The binder covers a patch of strands and loops on a spore coat protein U domain-containing protein from Pusillimonas sp. ANT_WB101. The patch is rich in serine and threonine, with leucines, an exposed proline and several acidic side chains among them.

The target sequence: MSNSNCLMQSCSFCSVSTIMNHMKNLKINAICAATVITLTASTAAWSQAVNPATATFNVNITLAKSCTVVAGPDIALGTQYQGNADVTGNSAFTVTCTKLTPYTIAMTPSNLDTTGAGEMAGTSSPDLVNYNLYQAVASTPWGNSVGTNTVAATGDGSAQTHTVYATVLATEYINEPDTYSDLVTISVAY

The starting design, a 66-residue helical minibinder: DERIRQRIKLLELYHEKLSKRLNMLREKYYQSTSEEERARIFSKIVETRNKMDETAIEIVTLKNLL

Modelled complex:
Amino acid sequence: MSNSNCLMQSCSFCSVSTIMNHMKNLKINAICAATVITLTASTAAWSQAVNPATATFNVNITLAKSCTVVAGPDIALGTQYQGNADVTGNSAFTVTCTKLTPYTIAMTPSNLDTTGAGEMAGTSSPDLVNYNLYQAVASTPWGNSVGTNTVAATGDGSAQTHTVYATVLATEYINEPDTYSDLVTISVAY
Amino acid sequence: DERIRQRIKLLELYHEKLSKRLNMLREKYYQSTSEEERARIFSKIVETRNKMDETAIEIVTLKNLL
Repeated sequence: MSNSNCLMQSCSFCSVSTIMNHMKNLKINAICAATVITLTASTAAWSQAVNPATATFNVNITLAKSCTVVAGPDIALGTQYQGNADVTGNSAFTVTCTKLTPYTIAMTPSNLDTTGAGEMAGTSSPDLVNYNLYQAVASTPWGNSVGTNTVAATGDGSAQTHTVYATVLATEYINEPDTYSDLVTISVAY
Repeated sequence: DERIRQRIKLLELYHEKLSKRLNMLREKYYQSTSEEERARIFSKIVETRNKMDETAIEIVTLKNLL
């Protein structure tokens, strides 16, 4: 009882003949019932050799997101004297990111301040000169808090120029006469 | 990675310790009455600054890996 019935999965053969007999006036006709013999011709499927024979393979590559940064020149604020106005300098640097790669640029002074408020150290004395990093002249701070004080951009495969500004307030000019410097780290997150 | 985050935390604590040391050395420098003592203190100030700068760079570098 019950063979494996793979052949019983529905071929939709709808051959139900319902014929109403309306024949009344056929006097002469010997009707030969034509037996319709349904020939299920078994056709052998041929696999033909193709000339030339062909095969395929893929060449695959994966390109990763990538950004590089090239620092610009040092910001030189020059020599300042008490009585001078606040001083601002700038430097242009470049970021190169793969196409359509969103990135953010953060600035970190050596004191690890998060708002771009750094301290320049005296070369021959222990005194400090405070400075601030900005995205534009004496305006939006440039720090390292994503969503607050970083710069966002999107790569286009070419070098994109960004300018950082540093300002020292004239209130700092009373500090010990010296040459002052600080190291700023540029971070590009992508 | 938890190892990187733990390393960052240790380095941040070290940087803060160096900052406090630097403030103490600066205070001693200006309280000194001897040029020779000031020179010795300033040598320690420079050493402490160099360590702070190296530590700051390492912290930023590690944060970029996260």

Toward one end of the interface, the binder's R26, Y29, Y30, F42 and I45 gather around the target's P126. Toward the other, its second helix crosses the target's S110, L112, T185 and S187.

All structures and outcomes here are computed, and none has been confirmed by experiment. Each variant makes its swaps in the baseline, the best binder so far, and is compared with it.

Problem: Does the A56I variant still hold onto the target as well as before?

Solution: No, it is predicted to hold on less well. A56, on the binder's second helix, rests against the target's S110 and L112. With isoleucine there, the binder has no reliable placement, so the new contacts are unknown. The side chain may be too large for the space. Alanine stays.

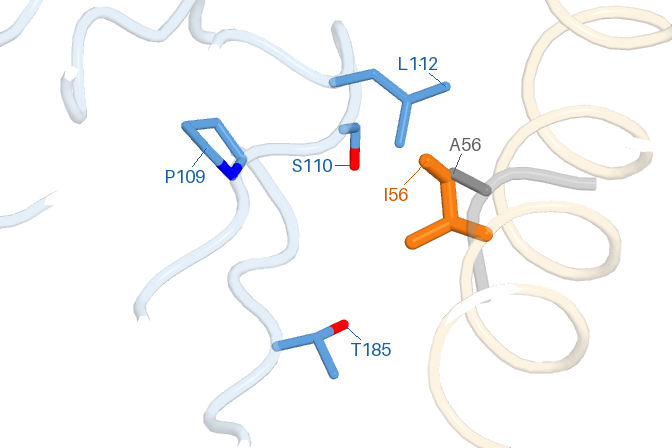
A56I near the target's P109, S110, L112 and T185, with the old side chain gray, the new one orange and target residues blue. Only one of the repeated predictions is pictured each time, with dashes for its possible hydrogen bonds; a bond that most other predictions lack is treated as absent in the text.

Problem: Does V60H reduce how well the binder holds on?

Solution: Yes, the predicted hold is reduced. One helical turn along, V60 lies against the target's T108 and T185. Histidine leaves the binding arrangement uncertain, though a larger, more polar ring plausibly fits those threonines less well than a compact valine. Valine stays.

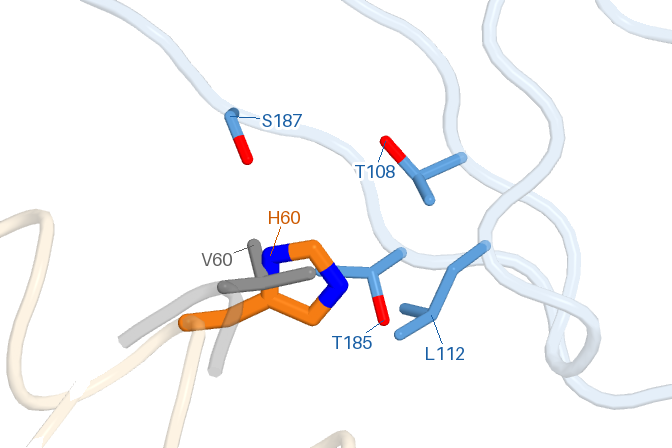
V60H near the target's T108, L112, T185 and S187.

Problem: Tell me if L22F compromises binding.

Solution: It doesn't; it strengthens predicted binding. L22, on the first helix, has no lasting contact with the target, whereas phenylalanine reaches the target's L128, a natural hydrophobic partner.

The binder's R49 also shifts. It gives up hydrogen bonds to the target backbone at G122, S125 and P126 for one to the backbone of E119 and a salt bridge with D182. The gain may come from both changes, despite the binder's D53 now sitting near the like-charged D182. L22F joins the baseline.

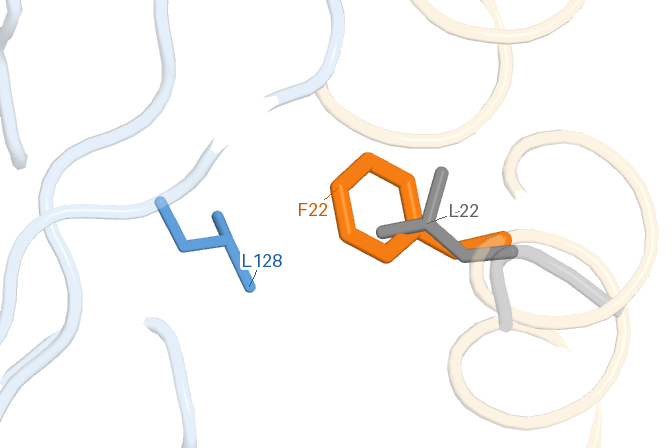
L22F beside the target's L128.

Problem: Does R26K tend to improve or spoil binding?

Solution: It tends to spoil it in the prediction. R26, on the first helix, lies against the target's P126 and L128 and hydrogen bonds to the P126 backbone. Lysine keeps only the packing on P126, and the binder's R49 loses its links to E119 and D182. Positive charge alone seems insufficient here, so arginine stays.

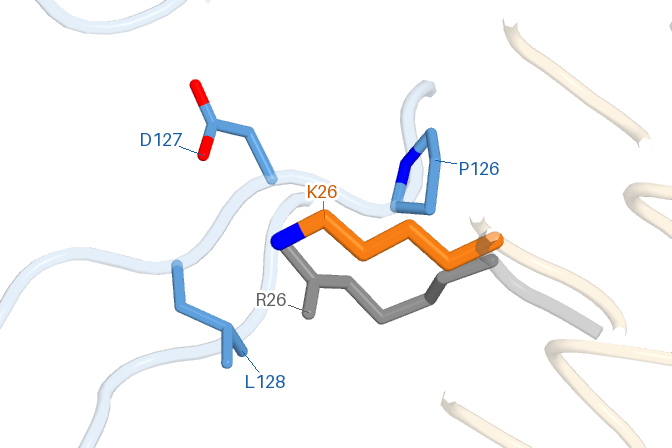
R26K near the target's P126, D127 and L128.

Problem: With both L10E and N64Q, does the binder hold on as well as before?

Solution: Yes, and it is predicted to hold even better. Position 10, on the first helix, makes no steady target contact as either residue. Near the end of the second helix, N64 only grazes the target's S187, while the longer glutamine settles against it and hydrogen bonds to the backbone of V188. The binder's Y30 also gains a hydrogen bond to the target's D127 backbone. The extra reach is a tempting explanation, but the swaps arrive together and neither can claim the credit. Both enter the baseline.

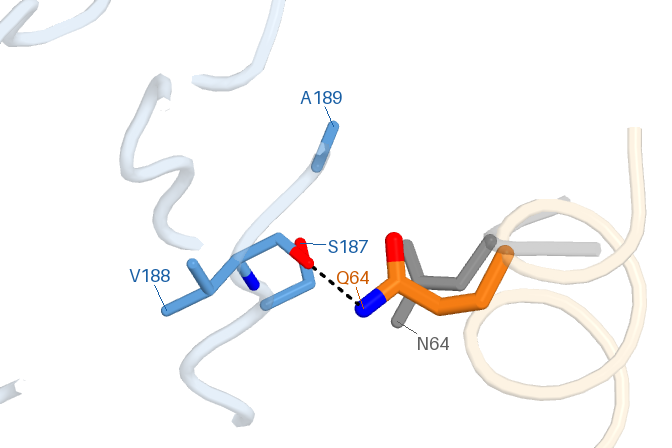
N64Q near the target's S187, V188 and A189.

Problem: Does R49N loosen the binder's hold?

Solution: Yes, the predicted hold is greatly reduced. From the second helix, R49 reaches the target's E119 backbone and pairs with D182. Short, neutral asparagine does neither and merely brushes A121, while the binder's Y30 loses its bond to the D127 backbone. This acidic part of the target probably needs a long, positive partner. Arginine stays.

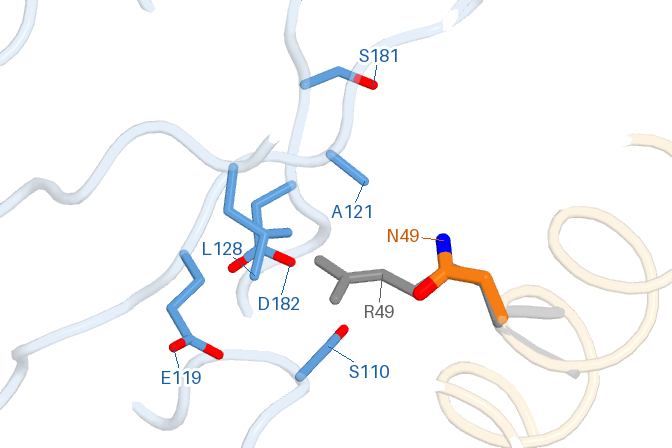
R49N near the target's E119, A121 and D182.

Problem: Tell me if Q64W compromises binding.

Solution: Yes, predicted binding is severely compromised. Glutamine's packing on the target's S187 and its bond to the V188 backbone give way to glancing contacts with V188 and A189. Farther off, the binder's Y30 loses its bond to D127, and D53 loses contact with the target's L183. The bulky ring may disturb how the binder sits. Glutamine stays.

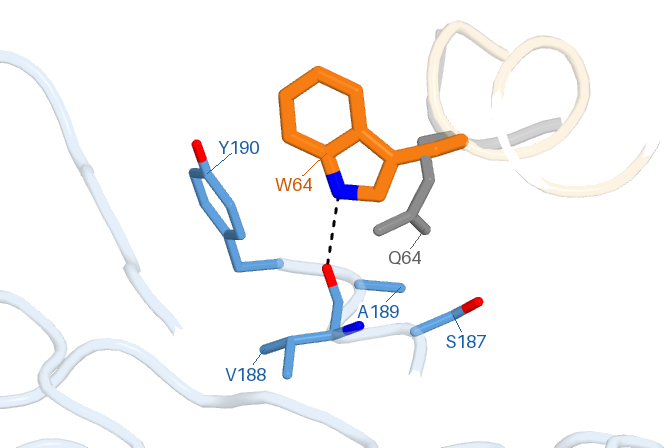
Q64W near the target's S187, V188, A189 and Y190.

Problem: Does Q64E improve or spoil binding?

Solution: It seems to do neither in the prediction. Glutamate gives up glutamine's bond to the target's V188 backbone, but hydrogen bonds to S187 and lies against both S187 and A189. A polar side chain of this length can apparently find a partner either way. With no clear gain, the baseline keeps glutamine.

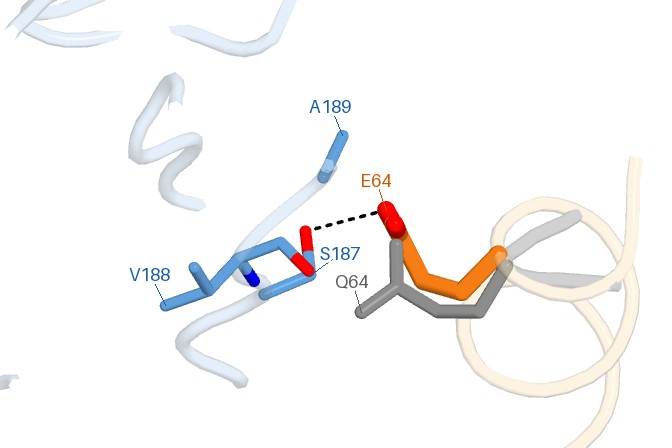
Q64E near the target's S187, V188 and A189.

Problem: Does the Y30Q variant hold on as well as before?

Solution: No, its modelled hold is weaker. Y30, on the first helix, covers the target's P126 and hydrogen bonds to E176 and the D127 backbone. Glutamine can form hydrogen bonds too, yet keeps no steady contact here. Aromatic rings pack well against proline, which may be what is missing. Tyrosine stays.

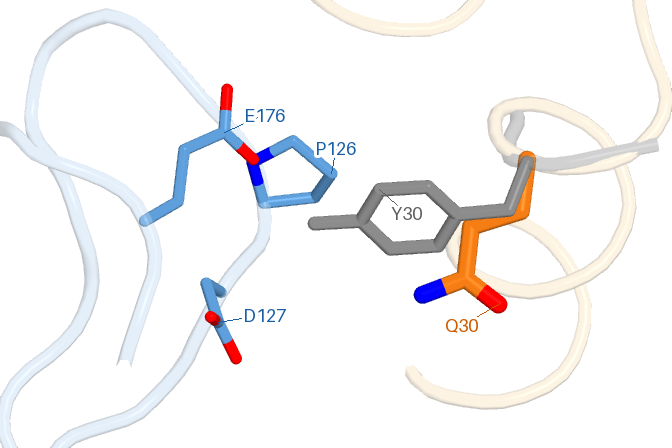
Y30Q near the target's P126, D127 and E176.

Problem: Does M52P reduce the binder's hold?

Solution: Yes, the computed hold is reduced. Methionine and proline alike make only slight contact with the target's S110, but position 52 is inside the second helix, where proline interrupts backbone hydrogen bonding. The binder's nearby R49 trades E119 and D182 for the target's T123 backbone, and Y30 loses its bond to D127, although F22 gains contact with P126. A distorted helix is a plausible cause. Methionine stays.

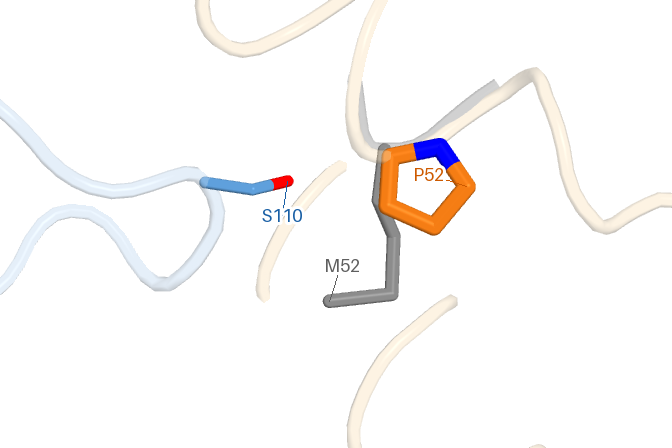
M52P beside the target's S110.

Problem: Tell me if A56V compromises binding.

Solution: It doesn't; binding is predicted to strengthen. Valine keeps alanine's contacts with the target's S110 and L112 and adds T108. The binder's I59 now meets L112 as well, while I57 loses contact with the target's L183 and Q64 with S187. The spot seems to have room for valine but not the longer isoleucine, although isoleucine was tried on an earlier baseline. A56V is carried forward.

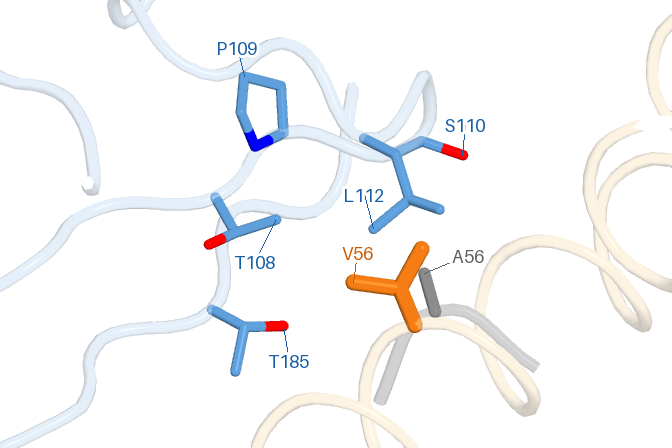
A56V near the target's T108, S110 and L112.

Problem: Do Y30E and I59T together improve or spoil binding?

Solution: They tend to spoil predicted binding. Glutamate loses tyrosine's contacts with the target's P126, D127 and E176, and puts a negative charge near an acidic area. On the second helix, the smaller, more polar threonine loses isoleucine's contact with the target's L112. The binder's Q64 does return to S187. Either swap could account for the decline, and neither is kept.

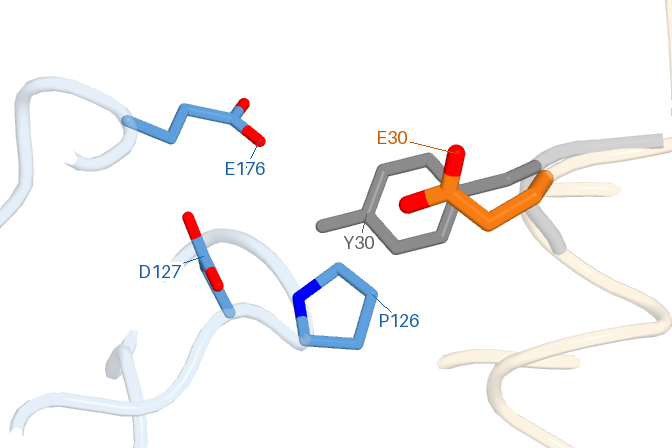
Y30E near the target's P126, D127 and E176.

Problem: Does the Y30W variant still hold on as well as before?

Solution: Yes, about as well, according to the prediction. Tryptophan loses tyrosine's hydrogen bonds to the target's D127 and E176 but still covers P126. Set beside the glutamine result, this suggests that a ring against the proline matters more than those bonds. The baseline keeps tyrosine.

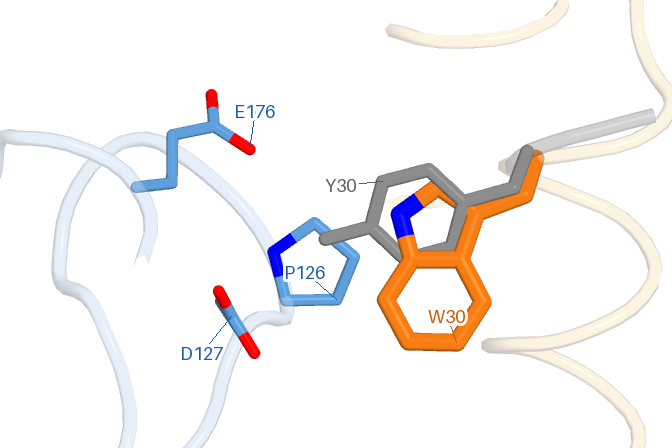
Y30W near the target's P126, D127 and E176.

Problem: Does R26Y weaken the binder's hold?

Solution: Yes, the predicted hold drops sharply. Tyrosine still touches the target's P126 and forms a hydrogen bond to D127, but loses arginine's bond to the P126 backbone and its packing on L128. The binder's Y30 and R49 also lose their bonds to the target backbone. Like lysine, tyrosine seems unable to combine the packing and bonding that arginine offers. R26 stays.

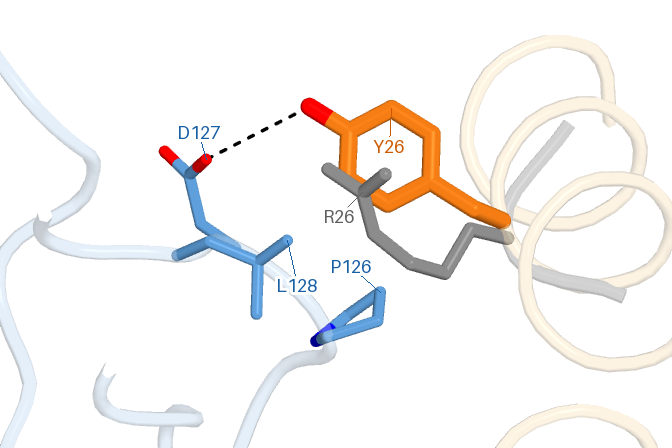
R26Y near the target's P126, D127 and L128.

Problem: Tell me if R49Y compromises binding.

Solution: Yes, modelled binding is badly compromised. Tyrosine keeps the bond to the target's E119 backbone, hydrogen bonds to D182 and lies against S110 and A121, but cannot make the salt bridge. Since asparagine also fares poorly, the positive charge looks important, perhaps partly because it eases repulsion between the binder's D53 and the target's D182. R49 stays.

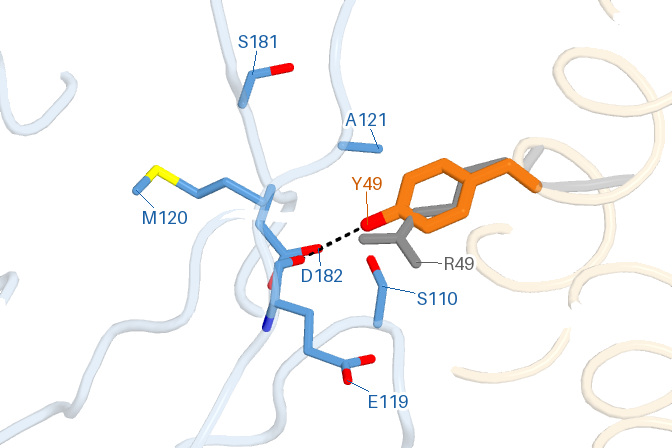
R49Y near the target's S110, E119, A121 and D182.

The best design overall carries L10E, L22F, A56V and N64Q. Its interface is modelled with confidence, and it is predicted to bind far better than the start.

The final sequence: DERIRQRIKELELYHEKLSKRFNMLREKYYQSTSEEERARIFSKIVETRNKMDETVIEIVTLKQLL

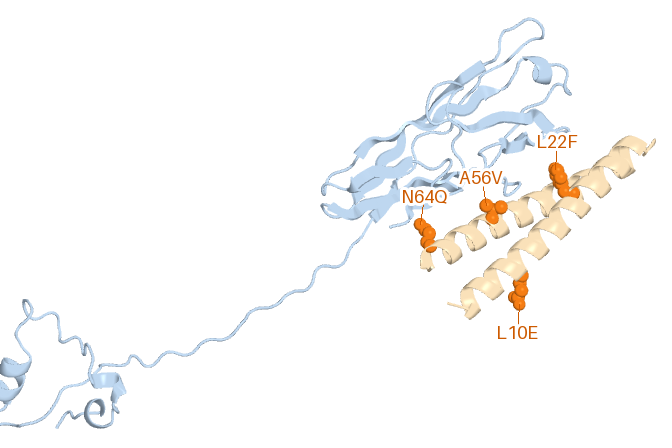
The final complex, with the target pale blue, the binder pale orange and the side chains that differ from the start as orange spheres.

So what does this target want? Around its P126 and L128, the predictions favor phenylalanine at binder position 22, arginine at 26, and tyrosine or tryptophan at 30. Opposite its E119 and D182, they strongly favor arginine at 49. Over its T108, L112 and T185, they favor compact valines at 56 and 60, and near its S187 and V188, glutamine or glutamate at 64. The binder's H15, Y29, F42, I45, D53 and I59 also contact the target, but none is varied on its own.

The predictions argue against replacing R26 or R49, dropping the ring at 30, putting proline inside the second helix, or crowding positions 56, 60 and 64 with larger side chains.